# Substitutions in a minibinder against tail-specific protease

The starting design is a 90-residue minibinder that lays a helix and a strand against one part of tail-specific protease from Pseudomonadota, while its C-terminal tail reaches another. All structures and effects described here are predicted, and none comes from a binding measurement.

Target sequence: MSLSLEGIGAVLQMDDDYTLINSMVPGGPAAKSKAITVGDRIVGVGQAGKPMVDVIGWRLDDVVSLIKGPKGSKVRLEVLPAGKGTKTRVVTLTRERIRLEDRAVKMTIKTVGKEKVAVFDIPGFYVGLTDDVKVQLQKMAKQNVKSVIIDLRTNGGAR

Starting design: HDDDEEDFEELLEEAEEFKEELEEIVKKFSNFPDVIEAIVEHAAKFAKRKPEDYEPFRMTIYIHIDSEDPDNPFKILDIEFYIVKREETV

Structure prediction before any mutation:
Amino acid sequence: MSLSLEGIGAVLQMDDDYTLINSMVPGGPAAKSKAITVGDRIVGVGQAGKPMVDVIGWRLDDVVSLIKGPKGSKVRLEVLPAGKGTKTRVVTLTRERIRLEDRAVKMTIKTVGKEKVAVFDIPGFYVGLTDDVKVQLQKMAKQNVKSVIIDLRTNGGAR
Amino acid sequence: HDDDEEDFEELLEEAEEFKEELEEIVKKFSNFPDVIEAIVEHAAKFAKRKPEDYEPFRMTIYIHIDSEDPDNPFKILDIEFYIVKREETV
Repeated sequence: MSLSLEGIGAVLQMDDDYTLINSMVPGGPAAKSKAITVGDRIVGVGQAGKPMVDVIGWRLDDVVSLIKGPKGSKVRLEVLPAGKGTKTRVVTLTRERIRLEDRAVKMTIKTVGKEKVAVFDIPGFYVGLTDDVKVQLQKMAKQNVKSVIIDLRTNGGAR
Repeated sequence: HDDDEEDFEELLEEAEEFKEELEEIVKKFSNFPDVIEAIVEHAAKFAKRKPEDYEPFRMTIYIHIDSEDPDNPFKILDIEFYIVKREETV
């Protein structure tokens, strides 16, 4: 995984058989379209020039694979708005490079009493993480820390 | 959902296995860059074993650096686990 991906900038979660849009990356295609809102459910995905595929009941990984794609390419989403209605709409988005710079490792030094604690915040596993950790370790070497916290509370894991 | 109870018990067992594995891993290192790399690599491998619909283990790992044991200076004090529903950015 890298600190960027090519897609639409939507954060997806399974909700029963539906693929729920749980949040959006600011400035990404999904957010800019204004045709999709948080809480919408993706029920279909269509590639350019191809039929819409029904993705109800699909595994999240398989839906993700359909929606990601080369920047500049188009994808159509059939969305079912939040609520009890059954009417869908189709939204066309152009894939872009989505920057996930807030997922880079960060290290801070905290003082608890008279002792120093190094806190590594690692919100994602990505290519180059080890090199970025080494950079932070150089800063830590001057601090004489007694303990370390590795914080993975926001980490979604490696896919 | 009846399946949720069985999935939760499996997740707890995997969390205990991860903790035991991590405790053994940190004993193999006496320098901080190597232990951090090993911890990160192990956590990444563990994340790939999670159930498809849940990220069973968001976690915080607490490590003490024991200057009185230079051959095995890293000790796991605690691992806090947080069970959250899986999300993917697309």

The binder's second helix, from Phe32 to Ala47, covers a largely hydrophobic target surface that includes Phe125, Val133, Leu137 and Ile150. Its first strand pairs with the target's backbone from Lys146 to Arg153. The tail forms another short strand and ends with Val90 nestled among target Ile8, Ala10, Leu12, Val64, Ile67 and Lys68. Each variant is made from the current lead, initially this design.

## A loop and the approach to the tail

The first variant has leucine in place of Lys50, a loop residue with no lasting contact with the target. The predicted consequence is that binding holds. Leucine finds no partner either, which probably explains why losing the charge matters so little. The substitution is not kept.

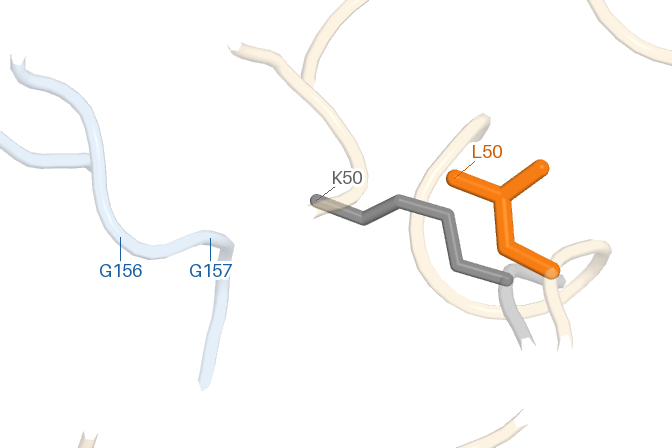
Leucine in place of Lys50 near target Gly156 and Gly157, with the old side chain gray, the new one orange and target residues blue. Throughout, dashed lines are the polar contacts of just the one model drawn; the discussion ignores those that don't recur across predictions.

Isoleucine in place of Glu87 alters a loop residue that rests on target Val11 and hydrogen-bonds to target Asn22. Through this substitution, modelled affinity holds steady. Isoleucine keeps the Val11 contact without the hydrogen bond, while the binder's helix picks up some packing elsewhere. The bond appears dispensable, but the lead stays the same.

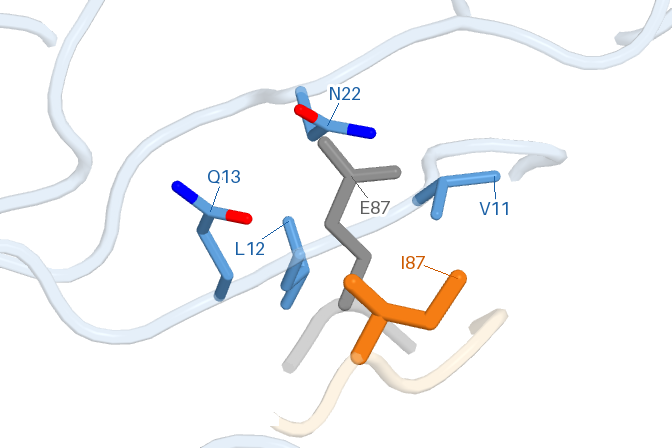
Isoleucine in place of Glu87, with target Val11, Leu12, Gln13 and Asn22.

Threonine in place of Glu87 offers a small polar group to the same target neighbours, Val11 and Asn22. Carrying it, the binder is predicted to be about unchanged in binding. Threonine touches only Val11, and binder Glu88 loses its salt bridge to target Arg159. Neither lost polar interaction seems decisive, and Glu87 remains.

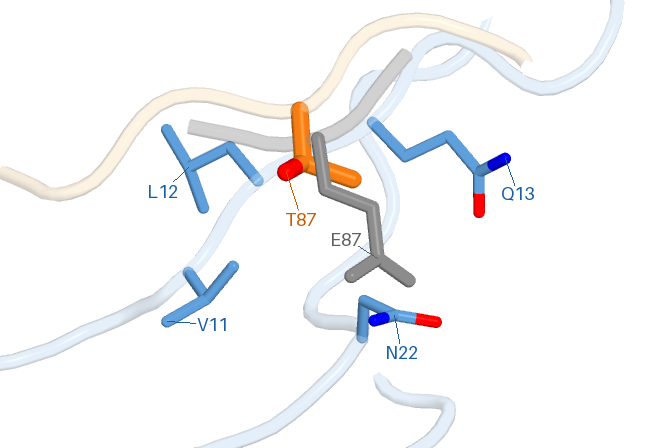
Threonine in place of Glu87, with target Val11, Leu12, Gln13 and Asn22.

Next is proline in place of Glu88, which pairs with the backbone of target Leu12, touches target Leu60 and Val64, and sits between an attractive Arg159 and a repulsive Asp61 on the target. Computed for this variant: essentially unaltered binding. Proline preserves the backbone bond and both hydrophobic contacts, and removing an attraction together with a repulsion may roughly cancel out. It is not carried forward.

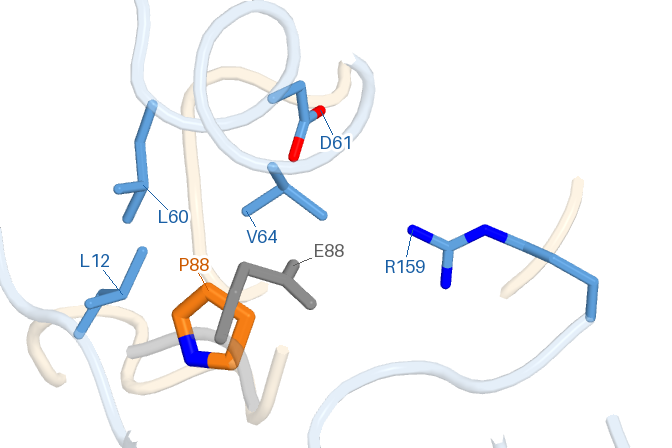
Proline in place of Glu88, with target Leu12, Leu60, Asp61, Val64 and Arg159.

## The helix and the paired strand

One variant combines isoleucine in place of Phe32, histidine in place of Ile36 and valine in place of Ile65. In the helix, Phe32 lies against target Phe120, Leu137, Met140 and Val148, and Ile36 against target Val133 and Ile150. In the strand, Ile65 pairs with target Lys146. When it comes to this combination, predicted binding gets far worse, and the variant is dropped. The binder can no longer be placed reliably on the target. Losing an aromatic ring and putting a polar histidine on a hydrophobic surface are plausible causes, though the substitutions cannot be judged separately.

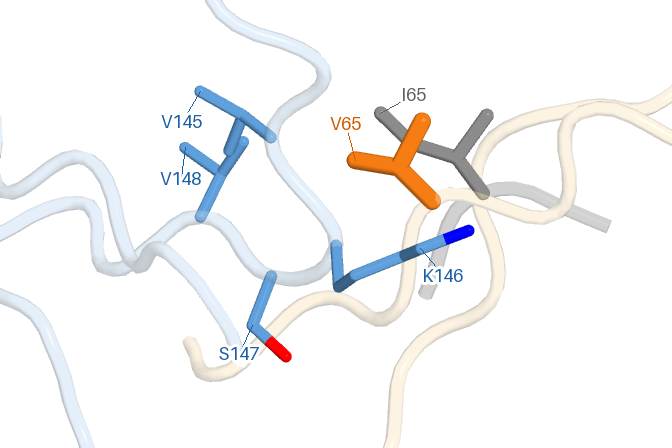
Valine in place of Ile65, with target Val145, Lys146, Ser147 and Val148.

Tyrosine in place of Ile63 changes a strand residue that pairs with target Val148 and leans on target Ile150. The predicted consequence is that binding worsens sharply, so Ile63 stays. No dependable arrangement of the complex emerges. A likely reading is that a long ring with a hydroxyl group cannot fit the space that isoleucine fills.

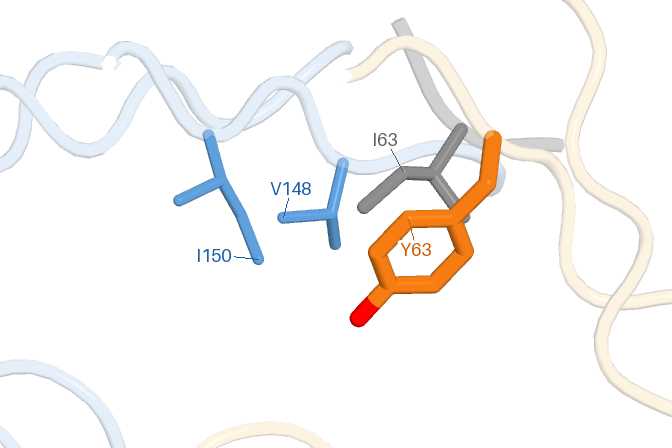
Tyrosine in place of Ile63, with target Val148 and Ile150.

Aspartate in place of Arg58 reverses a charge near the start of the strand. The arginine lies along target Arg153, Thr154 and Asn155 and hydrogen-bonds to the backbone of the last two. Through this substitution, predicted affinity rises, and the variant becomes the current lead. Aspartate touches only Arg153, and binder Met59 loses its backbone bond to that residue, while binder Ala47 gains contact with Thr154. Replacing a positive charge beside Arg153 with a negative one may outweigh the lost hydrogen bonds.

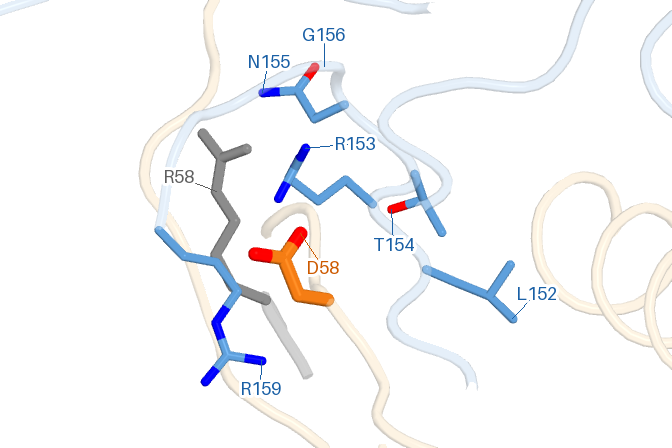
Aspartate in place of Arg58, with target Leu152, Arg153, Thr154, Asn155, Gly156 and Arg159.

## Along the strand and into the tail

The next variant has threonine in place of Asp58, tyrosine in place of Glu88 and lysine in place of Val90. Asp58 touches target Arg153, Glu88 pairs with target Leu12, and Val90 occupies its hydrophobic pocket while bonding to the backbone of target Ile8, Gly9 and Ala10. Carrying these, the binder is predicted to be severely impaired relative to the current lead, which stands. The pose shifts, and neither Tyr88 nor Lys90 keeps a steady hold, although Thr58 still meets Arg153. The cost of burying lysine's charge could explain the released tail, but the other substitutions may contribute.

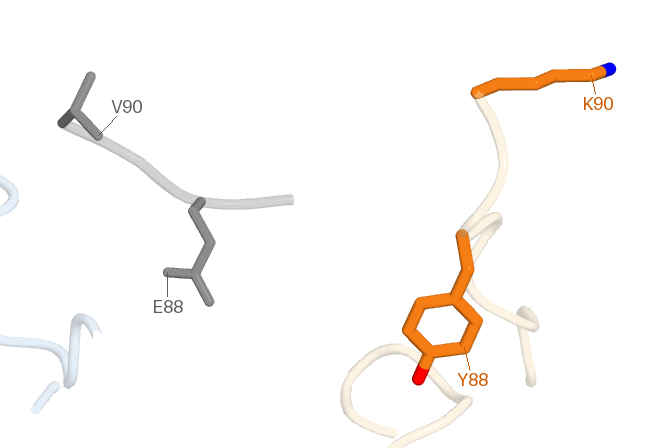
Lysine in place of Val90 and tyrosine in place of Glu88, with the old binder laid onto the new pose.

Valine in place of Phe57, alanine in place of Met59 and threonine in place of Tyr62 shrink strand side chains that touch target Thr154, Leu152 and Ile149, respectively. Computed for the set: about the same binding, so it is not adopted. Val57 loses touch with the target, but Ala59 takes over the backbone pairing with Thr154, and Thr62 hydrogen-bonds to target Asp151. The new bonds may compensate for the lost packing.

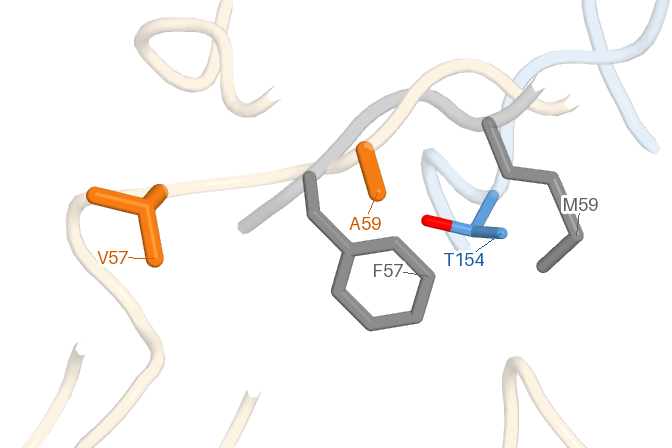
Alanine in place of Met59 and valine in place of Phe57 beside target Thr154, with the old binder laid onto the new pose.

Phenylalanine in place of Thr60, leucine in place of Arg86 and tryptophan in place of Thr89 come together. Thr60 hydrogen-bonds to target Asp151, Arg86 forms a salt bridge with target Asp61, and Thr89 touches target Leu5 and bonds to target Arg103. As for this combination, expected binding stays where it was, and so does the lead. Phe60 now rests on target Arg153, Leu86 on target Leu60, and Trp89 on target Val11, Leu100 and Arg103. Polar bonds seem to be traded for packing of similar worth.

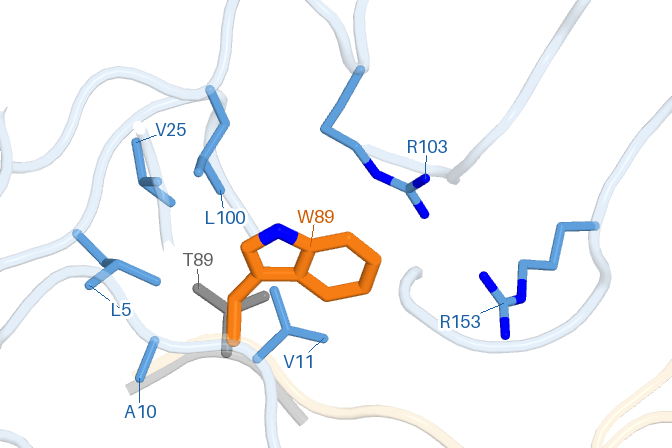
Tryptophan in place of Thr89, with target Leu5, Val11, Val25, Leu100 and Arg103 among the residues drawn.

Proline in place of Glu87 removes a side chain that, in the current lead, touches target Val11 and Gln13 and hydrogen-bonds to target Gln13 and Asn22. The predicted consequence is that binding worsens, and the variant is set aside. Proline only grazes target Val11 and Leu12, and binder Asp58 slips off target Arg153. Since isoleucine and threonine are tolerated here in the starting design, the likelier cause is proline's constrained backbone or poorer packing rather than the missing carboxylate.

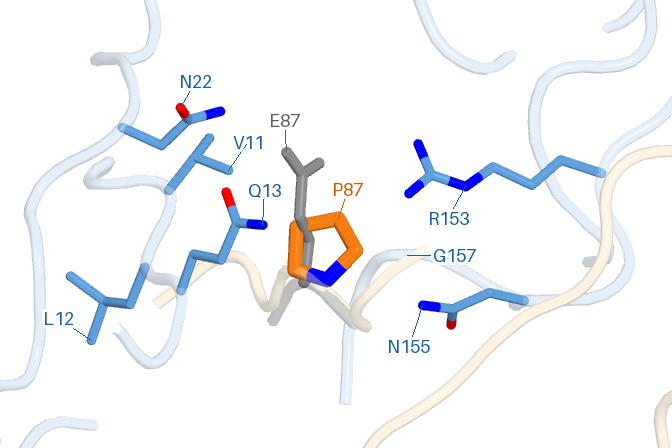
Proline in place of Glu87, with target Val11, Leu12, Gln13, Asn22 and Arg153 among the residues drawn.

Another variant carries alanine in place of Pro33, glutamate in place of Ile65 and tyrosine in place of Thr89. Pro33 in the helix touches target Leu137, Ile65 pairs with and leans on target Lys146, and Thr89 meets target Leu5 and Arg103. Through these substitutions, modelled affinity rises, and all three enter the current lead. Tyr89 spreads over target Val11, Val25, Leu100 and Arg103 while keeping a hydrogen bond to Arg103, which the earlier tryptophan lacks. Ala33 still touches Leu137, and Glu65 retains the backbone bond while bringing a negative charge near Lys146, though without a salt bridge. Binder Glu87 also gains a backbone bond to target Gly156, and binder Glu52 a salt bridge to target Arg59. Tyrosine's broader contact is an attractive explanation, but no variant isolates it.

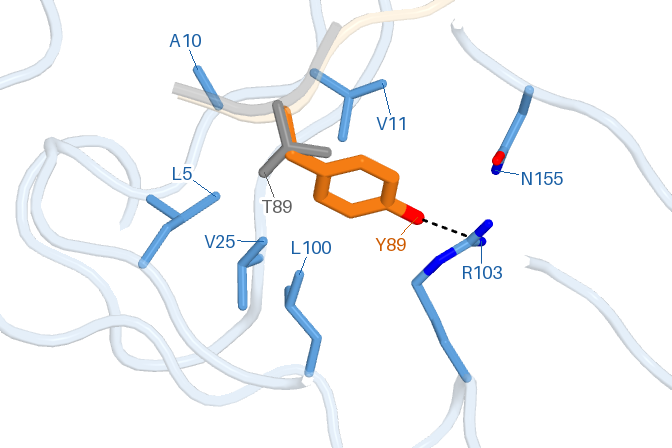
Tyrosine in place of Thr89, with target Leu5, Val11, Val25, Leu100 and Arg103 among the residues drawn.

## The terminal pocket and its neighbours

Proline in place of Val90 changes the residue that bonds to the target backbone from Ile8 to Ala10 and sits among target Ile8, Ala10, Leu12, Val64 and Ile67. Carrying it, the binder is predicted to be greatly impaired, so valine stays. The backbone bonds persist in the model, but packing against Ile8 and Ala10 disappears, and binder Tyr89 leaves target Val25. The ring probably fills the pocket less well and distorts the adjoining tail.

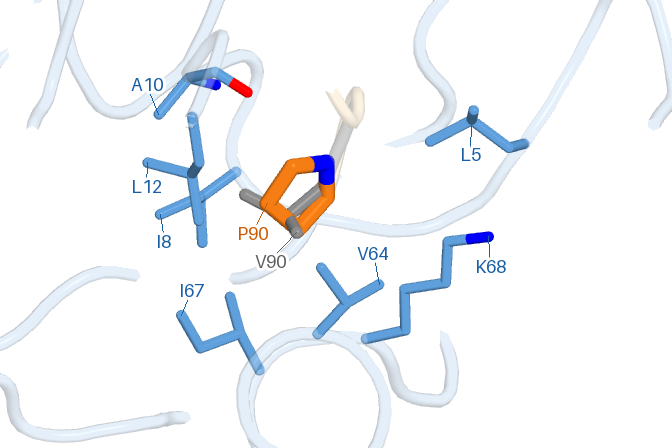
Proline in place of Val90, with target Leu5, Ile8, Ala10, Leu12, Val64, Ile67 and Lys68.

Valine in place of Glu87 replaces a residue now engaging target Val11, Gln13, Asn22 and Gly156. Computed for this variant: essentially unaltered binding, and it is not kept. Valine stays on Val11, and its backbone bonds to target Asn155. Like isoleucine and threonine, it suggests that glutamate's hydrogen bonds are optional.

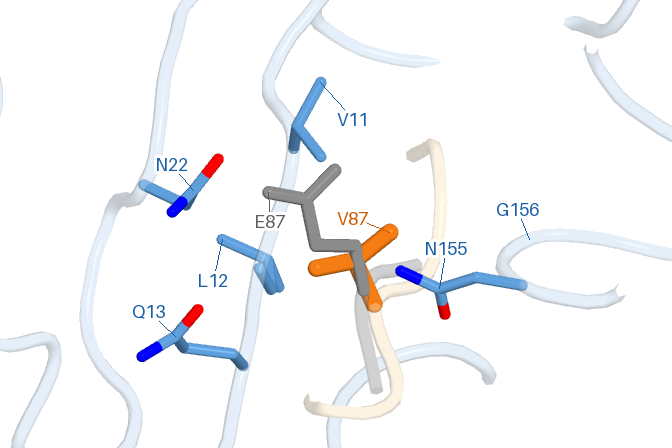
Valine in place of Glu87, with target Val11, Leu12, Gln13, Asn22, Asn155 and Gly156.

Histidine in place of Phe57, glutamine in place of Tyr62 and phenylalanine in place of Val90 alter both strand and tail. Phe57 has a backbone hydrogen bond to target Thr154, Tyr62 touches target Ile149, and Val90 fills the terminal pocket. When it comes to this set, predicted binding gets worse, and the current lead stands. His57 makes no lasting contact, while Gln62 still touches Ile149. Phe90 reaches only target Leu12 and Val64 and loses the terminal backbone bonds. Its ring may be too large to seat properly, although the strand substitutions could share responsibility.

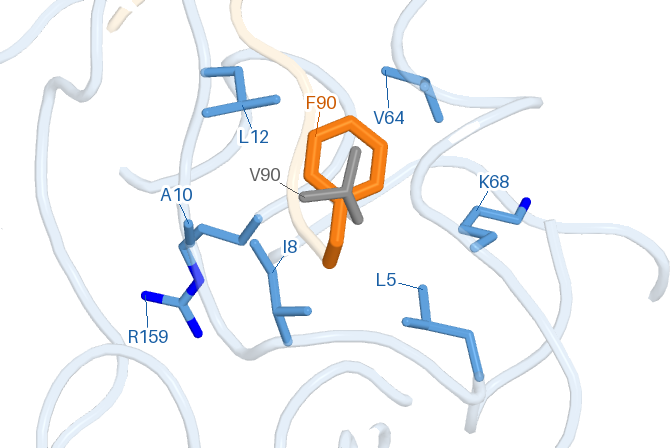
Phenylalanine in place of Val90, with target Ile8, Ala10, Leu12, Val64 and Lys68 among the residues drawn.

Asparagine in place of Arg86 changes the loop residue that forms a salt bridge with target Asp61. The predicted consequence is that binding holds, and arginine is retained. Asparagine merely brushes the target around Leu12, Gln13 and Leu60. The salt bridge probably contributes little, consistent with the earlier variant containing leucine here.

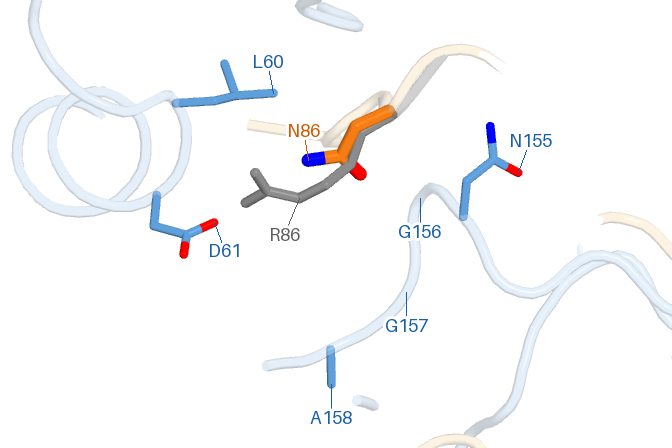
Asparagine in place of Arg86, with target Leu60, Asp61, Asn155, Gly156, Gly157 and Ala158.

## The whole interface

The best design overall has alanine in place of Pro33, aspartate in place of Arg58, glutamate in place of Ile65 and tyrosine in place of Thr89. It is predicted to bind far better than the starting design, with a confidently modelled interface.

Final design: HDDDEEDFEELLEEAEEFKEELEEIVKKFSNFADVIEAIVEHAAKFAKRKPEDYEPFDMTIYIHEDSEDPDNPFKILDIEFYIVKREEYV

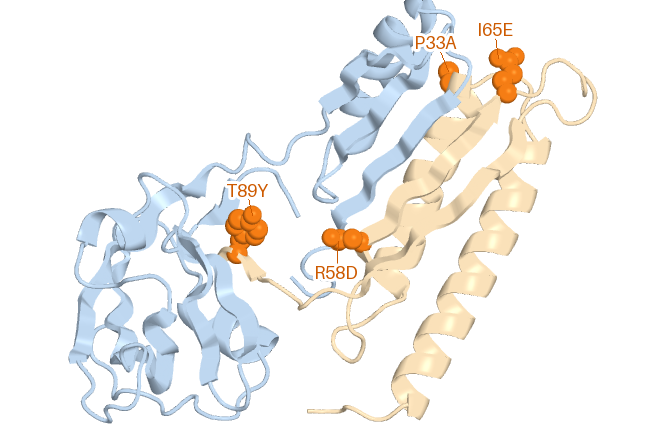
The final complex, with the target pale blue, the binder pale orange and side chains that differ from the start as orange spheres.

The predictions favor a binder that covers the target's hydrophobic face with a helix, pairs a strand alongside it and anchors its tail in the pocket around target Leu12. On the binder, that means hydrophobic Phe32 and Ile36, judged only within a combination, plus compact, branched aliphatic side chains at Ile63 and Val90. They prefer aspartate to arginine at position 58, beside target Arg153. They also favor Tyr89, which both packs and hydrogen-bonds, in company with Ala33 and Glu65.

Binder positions 50, 86 and 87 appear permissive, and position 88 accepts even proline. The predictions argue against tyrosine at 63 and proline at 87 or 90. Less directly, they also discourage polar residues on the helix's hydrophobic face and charge or bulk in the terminal pocket.